The target was an EthD family reductase from Sphingomonadaceae, or possibly one domain of it.

Target sequence: MYAIVGMLKRPPEWSRAQFRSWWLEEHAEIAKKLPGLRRYTVHPPTDAFDAVSGKLEGEPSQDGLAFLWFDDKEAAEAAFASPQGEHDRVTFGRTGVSVIIFGTAESREMLG

The binding site was largely helical, and the binder was an 80-residue minibinder.

Starting design: LEELKRLAGQVVSAAMADPQVSREIRNKLYDVEGNIVLGEPAADVRAQARATYDELRASGADAREVFDALDELMDALGRQ

Computed backbone of the complex, before any changes:
């Protein structure tokens, strides 16, 4: 499996609630139509780790984390190059939401 | 056609800016735009846009910019 990982940050004029409403209830409806998409999970960050206190209570630097799973890198590239990928980019581009995107083909189980 | 994509984008932009347009209707307008990008038949997209227009009007929304943009898009779809 190949994963596309997206880290999202809301534009300054949006509240977190406005971003979450758009991201989860509107953008996800578009993004889930990408061809070849096998799994799609979204993870609103709630806390940041405070290394001084050792607690998960700080303000997260990102507003969203998303994982999109495809069979392989070629399937992921084909999905984003497709007309559905174009529509995703166009609708995303209207918002001012910034994103850092990367891909990974490797998963390692480190327990056990 | 690039003109249809531009007109659909105006519809979506107007809908996103108008708080009287419900999330449900915005999602349907995203679908109208998506079907244009995907190259769906103009007559089918026009019917979809008309149905969404009627739903928005029935909601009681005072969404003049959205209605105007939809009218322009539907006119262009009808001239395909």
């Amino acid at each position: 499996m190949y994963a596309i990982v997206g880290m999202l940050k809301r534009p300054p004029e949006w509240s977190r609630a406005q971003f979450r409403s758009w991201w989860l209830e509107e953008h996800a409806e578009i993004a889930k139509k990408l061809p070849g998409l096998r799994r799609y999970t979204v993870h609103p960050p709630t806390d940041a780790f405070d290394a001084v206190s050792g607690k998960l209570e700080g303000e997260p630097s990102q507003d969203g984390l998303a994982f999109l799973w495809f069979d392989d890198k070629e399937a992921a590239e084909a999905a984003f190059a497709s007309p559905q990928g174009e529509h995703d980019r166009v609708t995303f581009g209207r918002t001012g939401v910034s994103v850092i995107i990367f891909g990974t083909a490797e998963s390692r189980e480190m327990l056990g | 056609l690039e003109e249809l994509k531009r007109l659909a984008g105006q519809v979506v932009s107007a809908a996103m800016a108008d708080p009287q347009v419900s999330r449900e209707i915005r999602n349907k307008l995203y679908d109208v735009e998506g079907n244009i990008v995907l190259g769906e038949p103009a007559a089918d997209v026009r019917a979809q846009a008309r149905a969404t227009y009627d739903e928005l009007r029935a909601s009681g929304a005072d969404a003049r910019e959205v209605f105007d943009a939809l009218d322009e898009l539907m006119d262009a779809l009808g001239r395909q």

One stretch of the target's site ran from Ser21 to Lys33 and included the acidic Glu25, Glu26 and Glu29. Another included Pro83, Glu86, His87 and Arg94. The binder faced them with its first two helices. Every mutation below was in the binder, and the residues it touched were the target's. All structures and effects were computed by prediction, and none was measured.

## Round 1: positions 13 and 37

Aspartate went in place of Ser13, which grazed the target's Arg94, and isoleucine in place of Val37, which rested on Pro83, Glu86 and His87. With these mutations, the binder was predicted to hold the target more firmly, and both were kept. Asp13 formed a salt bridge with Arg94, while Ile37 covered the same patch as valine. Charge pairing or the extra carbon's packing could have been responsible.

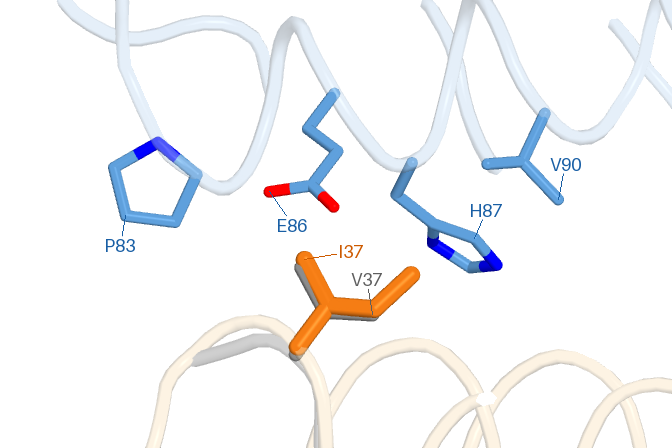
Isoleucine in place of Val37 near Pro83, Glu86 and His87, with the old side chain gray, the new one orange and the target blue. In every panel, a dashed line is a polar contact in that particular model; the text goes by what most predictions agree on, which may be fewer bonds.

## Round 2: positions 33 and 38

Tryptophan in place of Glu33 came with methionine in place of Leu38. The glutamate had touched the target's His87 and paired with Arg94, and the leucine had touched Pro83. The expected effect was much weaker binding. No reliable arrangement emerged, perhaps because a bulky neutral ring could not replace the salt bridge.

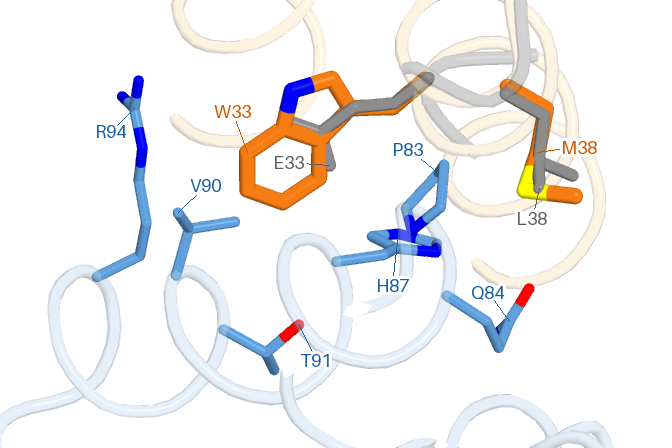
Tryptophan in place of Glu33 and methionine in place of Leu38, near the target's Pro83, His87 and Arg94.

## Round 3: positions 23 and 37

Glutamate went in place of Arg23, which hydrogen-bonded to the target's Ser21 and lay against Glu25 and Glu26. Arginine went in place of Ile37, on the Pro83 patch. Compared with the best design so far, this pair was predicted to reduce affinity sharply. The binder's placement became uncertain. An acid beside two target glutamates plausibly suffered repulsion.

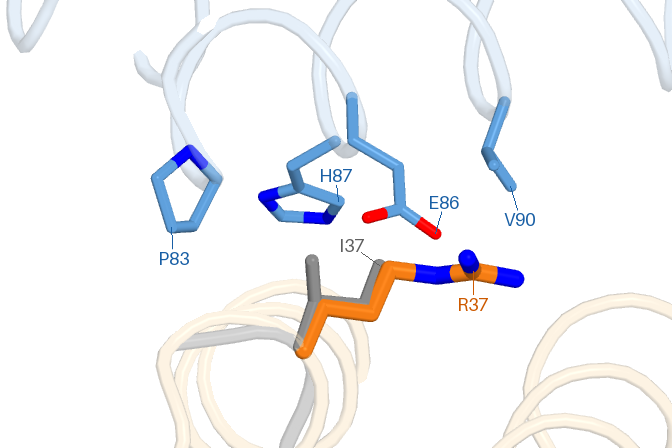
Arginine in place of Ile37, overlaid on the earlier pose near Pro83, Glu86 and His87.

## Round 4: positions 12, 23 and 38

Proline went in place of Val12, which touched the target's Arg94. Isoleucine went in place of both Arg23, beside Glu25 and Glu26, and Leu38, on Pro83. The models suggested that this binder might well bind far less avidly. It shifted, bringing Ile23 onto the target's Glu13 and Trp14 and breaking the salt bridge from its own Arg26 to Glu26. Pro12 still touched Arg94, but may have distorted the first helix.

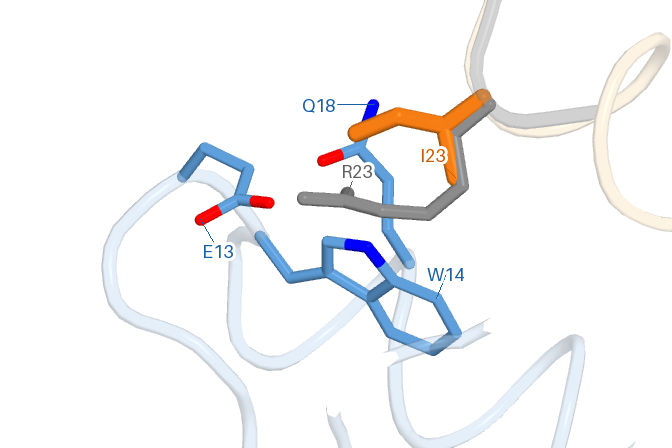
Isoleucine in place of Arg23 near the target's Glu13 and Trp14, with the old binder overlaid on the new pose.

## Round 5: positions 23 and 37

Histidine went in place of Arg23, beside the target's Ser21, Glu25 and Glu26, and aspartate in place of Ile37, on Pro83, Glu86 and His87. This variant was expected to show much weaker binding than the best design so far. Its contacts could not be trusted, but aspartate probably gave up nonpolar packing while bringing negative charge near Glu86.

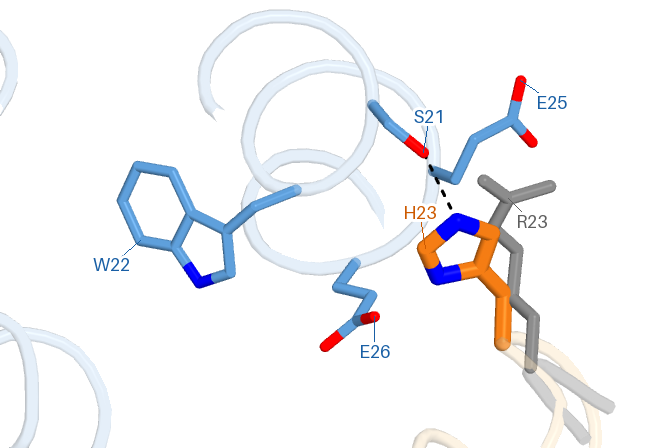
Histidine in place of Arg23, near the target's Ser21, Glu25 and Glu26.

## Round 6: positions 23 and 27

Glutamine went in place of Arg23, the partner of the target's Ser21. Leucine went in place of Asn27, which hydrogen-bonded to the backbone of Glu25 and touched Glu26. The pair seemed to enhance predicted affinity and was carried forward. Gln23 hydrogen-bonded to Glu25 and Glu26, while Leu27 lay against Glu26 and Glu29. Glutamate offers both a polar tip and a nonpolar stem, which may explain why this combination suited it.

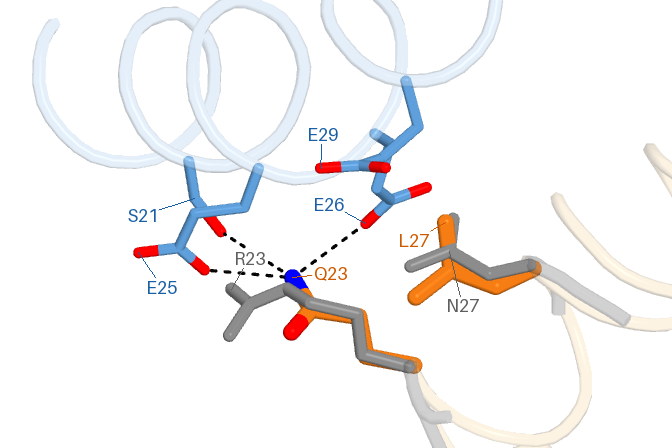
Glutamine in place of Arg23 and leucine in place of Asn27, near the target's Glu25, Glu26 and Glu29.

## Round 7: positions 27 and 37

Isoleucine went in place of Leu27, which touched the target's Glu26 and Glu29, and asparagine in place of Ile37, on the Pro83 patch. With these mutations, the modelled binder held the target far less firmly. It found no dependable position. Earlier branching at 27 or polarity at 37 could have spoiled the packing.

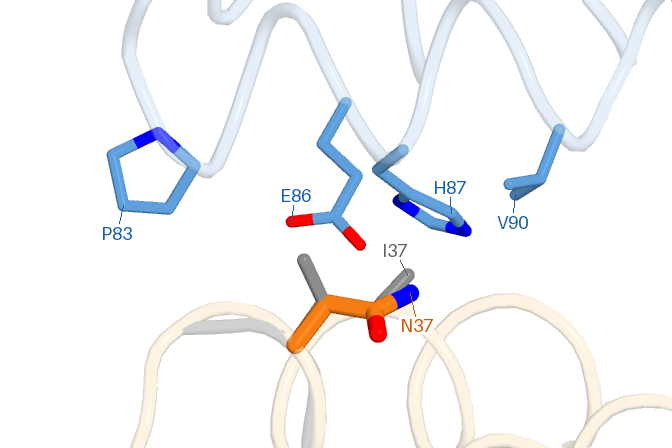
Asparagine in place of Ile37, overlaid on the earlier pose near Pro83, Glu86 and His87.

## Round 8: positions 26, 30 and 38

Histidine went in place of both Arg26, paired with the target's Glu26, and Leu38, now touching Pro83 and Gln84. Phenylalanine went in place of Tyr30, which hydrogen-bonded to Glu26 and rested on Ile30. The expected effect was much weaker binding. The complex was poorly defined, possibly because Glu26 had lost both a charged partner and a hydroxyl donor.

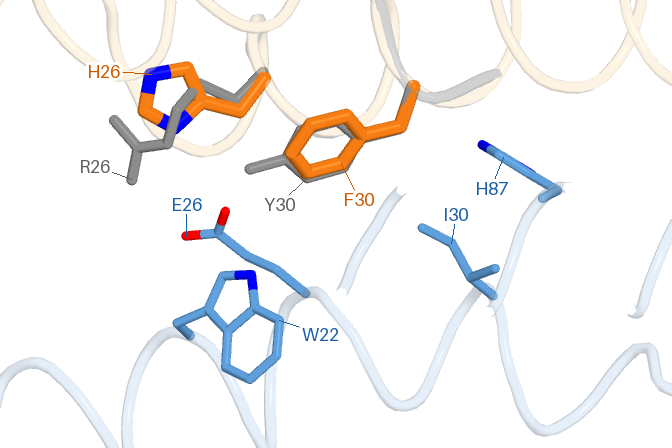
Phenylalanine in place of Tyr30 and histidine in place of Arg26, overlaid on the earlier pose near the target's Glu26 and Ile30.

## Round 9: positions 23 and 37

Arginine returned in place of Gln23, which hydrogen-bonded to the target's Glu25 and Glu26. Phenylalanine went in place of Ile37, on the Pro83 patch. Against the best design so far, this was predicted to reduce affinity greatly. No convincing complex formed. The ring may have been too bulky, though arginine's share was unknown.

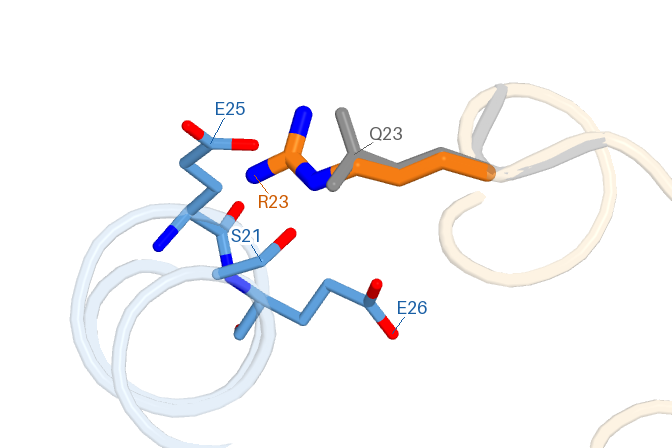
Arginine in place of Gln23, overlaid on the earlier pose near Ser21, Glu25 and Glu26.

## Round 10: positions 33, 37 and 38

Leucine went in place of both Glu33, paired with the target's Arg94, and Ile37, on Pro83, Glu86 and His87. Alanine went in place of Leu38, on Pro83 and Gln84. This binder was expected to bind far less avidly. Its position was unresolved, plausibly because it had lost a salt bridge and nonpolar bulk together.

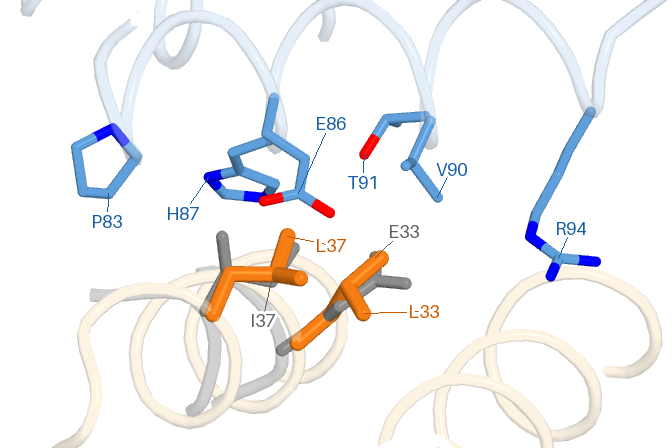
Leucine in place of Ile37 and Glu33, near the target's Pro83, His87 and Arg94.

## Round 11: positions 1, 36 and 65

Serine went in place of Leu1, valine in place of Ile36, and arginine in place of Glu65. None of the old residues consistently touched the target. The variant was predicted to show stronger binding than the best design so far, and all three mutations were kept. The new residues made no lasting contact either, so the interface did not explain the gain.

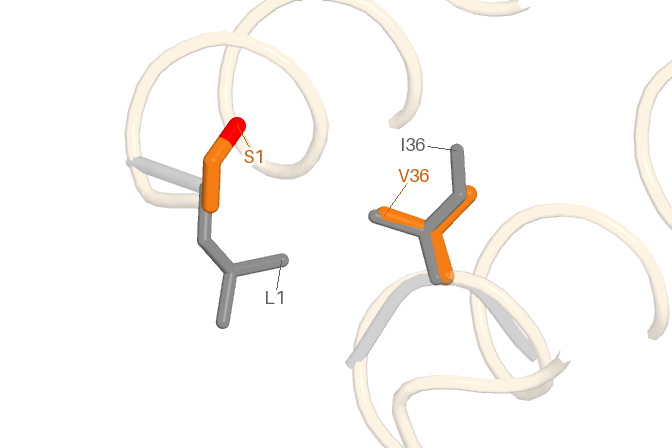
Serine in place of Leu1 and valine in place of Ile36, with no target residue near enough to draw.

## Round 12: positions 27, 30 and 37

Tyrosine went in place of both Leu27, on the target's Glu26 and Glu29, and Ile37, on the Pro83 patch. Arginine went in place of Tyr30, a hydrogen-bond partner of Glu26. These mutations seemed to diminish predicted affinity severely. Arg30 bonded to the backbone of Glu26, Tyr27 lost Glu29, and Tyr37 traded Pro83 for Val90. The binder's Gln23 and Arg26 also let go of Glu26, suggesting that the larger side chains disturbed that network.

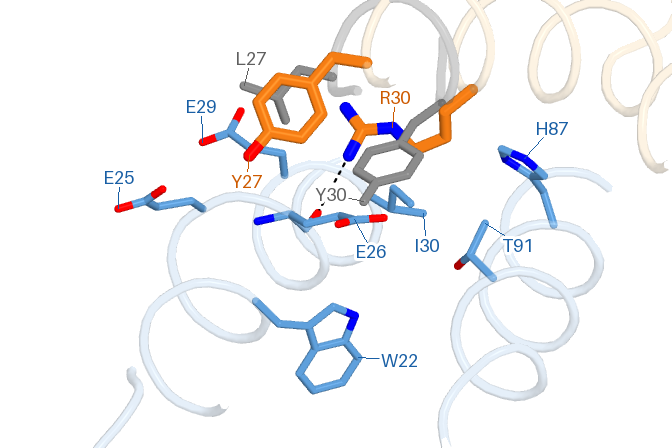
Arginine in place of Tyr30 and tyrosine in place of Leu27, near the target's Glu26, Glu29 and Ile30.

## Round 13: positions 13 and 30

Glycine went in place of Asp13, paired with the target's Arg94, and phenylalanine in place of Tyr30, bonded to Glu26. With these mutations, the binder was predicted to hold the target much less firmly. Gly13 only brushed Arg94, and Phe30 kept its packing but lost the hydrogen bond to Glu26. Either loss could have mattered, as could glycine's tendency to loosen helices.

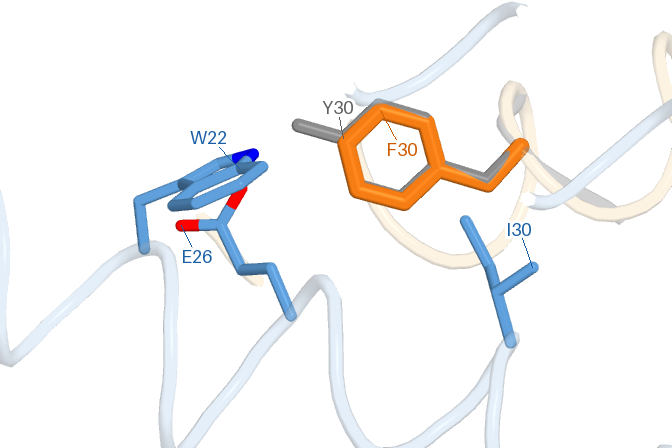
Phenylalanine in place of Tyr30, near the target's Trp22, Glu26 and Ile30.

## Round 14: positions 13, 33 and 38

Serine went in place of Asp13 and glutamine in place of Glu33, both partners of the target's Arg94. Isoleucine went in place of Leu38, on Pro83 and Gln84. The computed effect was far weaker binding. Both salt bridges vanished, although Gln33 still touched His87, and Ile38 lost Gln84. Since glutamine nearly matches glutamate in shape, charge was a likely factor.

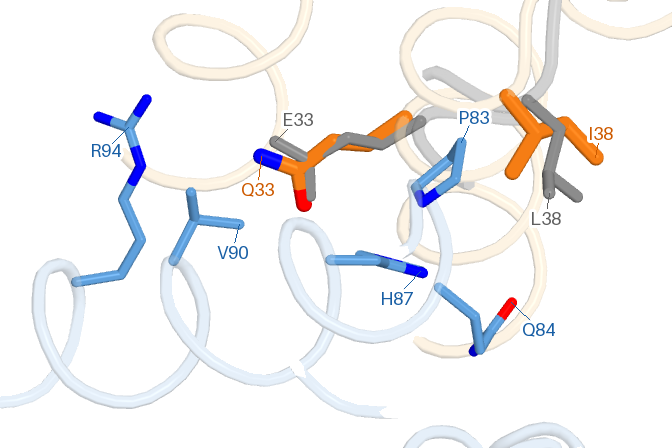
Glutamine in place of Glu33 and isoleucine in place of Leu38, near the target's Pro83, His87 and Arg94.

## Round 15: positions 16, 26 and 38

Arginine went in place of Met16, which lay on the target's Arg94, and glutamate in place of Arg26, paired with Glu26. Threonine went in place of Leu38, on Pro83 and Gln84. Compared with the best design so far, this was predicted to reduce affinity steeply. No trustworthy placement remained, probably because like charges would have met at both Arg94 and Glu26.

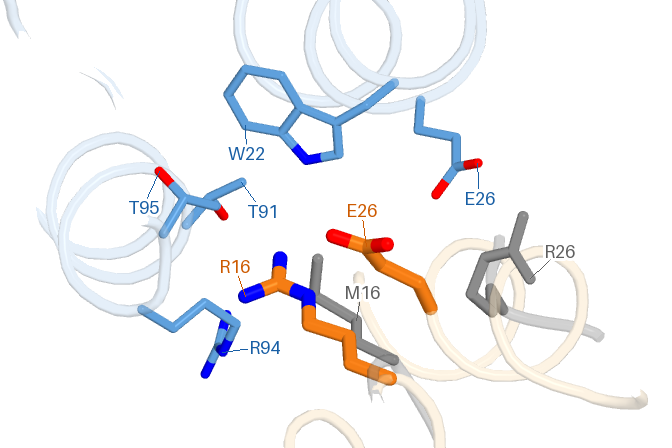
Glutamate in place of Arg26 and arginine in place of Met16, overlaid on the earlier pose near the target's Glu26 and Arg94.

## Round 16: positions 33 and 38

Leucine went in place of Glu33, beside the target's His87 and Arg94, and valine in place of Leu38, on Pro83 and Gln84. In the models, this binder looked likely to bind much less avidly. Its docking was uncertain. As in round 10, a lost charge and a shorter side chain were both plausible causes.

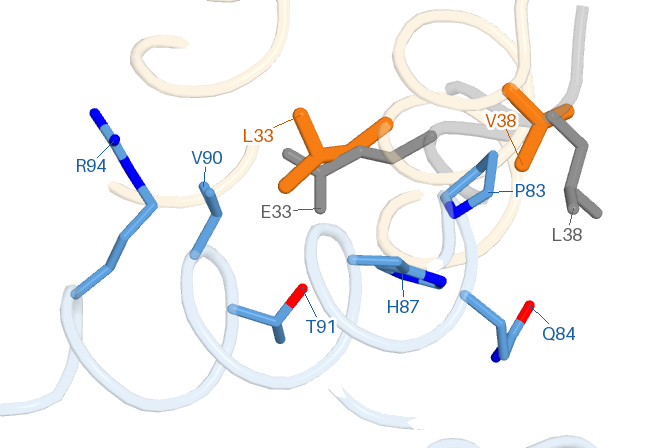
Leucine in place of Glu33 and valine in place of Leu38, near the target's Pro83, His87 and Arg94.

## Round 17: positions 23 and 39

Arginine went in place of Gln23, bonded to the target's Glu25 and Glu26, and glutamate in place of Gly39, a loop residue without regular target contact. The variant was expected to show far weaker binding than the best design so far. No clear interface emerged. Earlier designs had accommodated arginine at 23, so the loop may have needed glycine's flexibility, but neither mutation was tested alone.

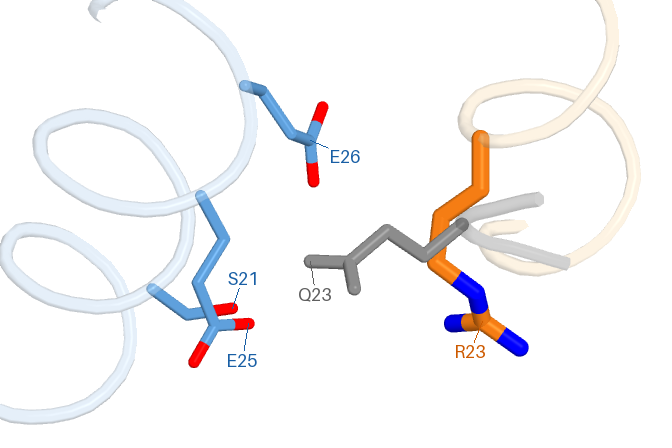
Arginine in place of Gln23, overlaid on the earlier pose beside Ser21, Glu25 and Glu26.

## Round 18: positions 5, 13 and 27

Alanine went in place of Lys5, paired with the target's Glu86, and phenylalanine in place of Asp13, paired with Arg94. Isoleucine went in place of Leu27, on Glu26 and Glu29. The combination seemed to diminish predicted affinity greatly. The binder could not be placed reliably, perhaps because its first helix had lost its salt bridges.

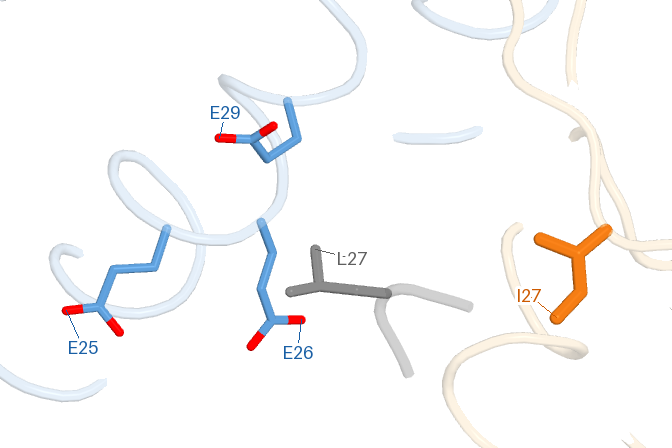
Isoleucine in place of Leu27, overlaid on the earlier pose near Glu25, Glu26 and Glu29.

## Round 19: positions 12, 23 and 27

Tyrosine went in place of Val12, on the target's Arg94, and lysine in place of Gln23, bonded to Glu25 and Glu26. Glutamine went in place of Leu27, on Glu26 and Glu29. With these mutations, the modelled binder held the target far less firmly. Lys23 gained a salt bridge to Glu25, but Gln27 made only glancing contact and Tyr12 lay on Thr91 instead of Arg94. The binder's Lys5 lost Glu86 and its Tyr30 lost the bond to Glu26, which apparently outweighed the new charge pair.

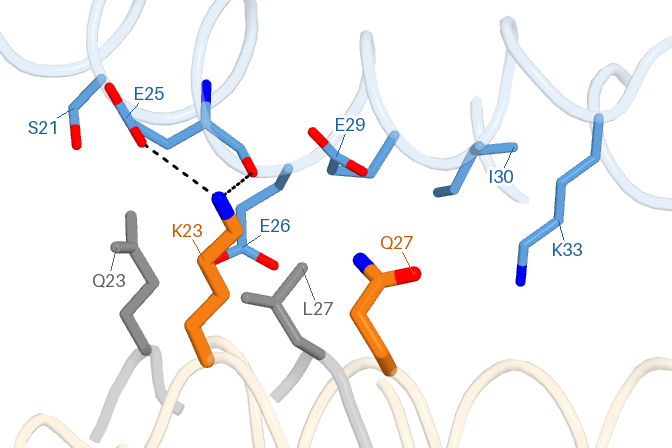
Lysine in place of Gln23 and glutamine in place of Leu27, near the target's Glu25, Glu26 and Glu29.

## The best design and the target's preferences

The best design overall came from round 11 and retained the mutations of rounds 1 and 6. It was predicted to bind far more strongly than the start, with a confidently modelled interface.

Final design: SEELKRLAGQVVDAAMADPQVSQEIRLKLYDVEGNVILGEPAADVRAQARATYDELRASGADARRVFDALDELMDALGRQ

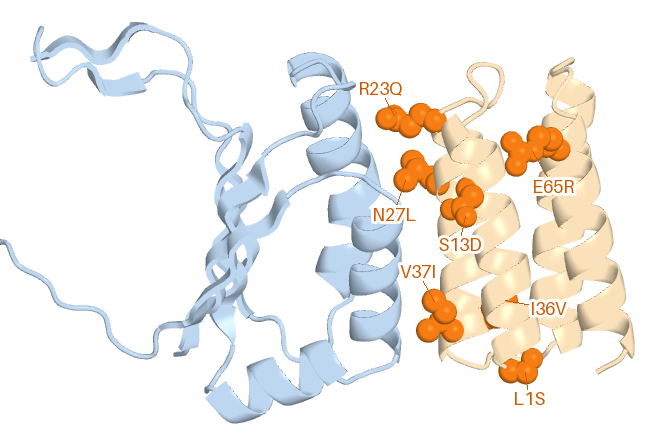
The final complex, with the target pale blue, the binder pale orange and side chains that differ from the start as orange spheres.

Because mutations always came in groups, each positional preference remained an inference. Around the target's Arg94, the predictions favored acids at binder positions 13 and 33, with nonpolar support from Val12 and Met16. Around the target's Glu26, they favored glutamine at 23, arginine at 26, leucine at 27 and tyrosine, with its hydroxyl, at 30. On the patch formed by Pro83, Gln84, Glu86 and His87, they favored medium aliphatic side chains, isoleucine at 37 and leucine at 38. The binder's Lys5 and Asp31 added salt bridges to the target's Glu86 and Lys33, though Asp31 was never varied.

The predictions weighed against removing the acids facing Arg94, placing like charges opposite Arg94 or the glutamates, putting proline in the first helix, and using polar, charged or aromatic side chains at 37.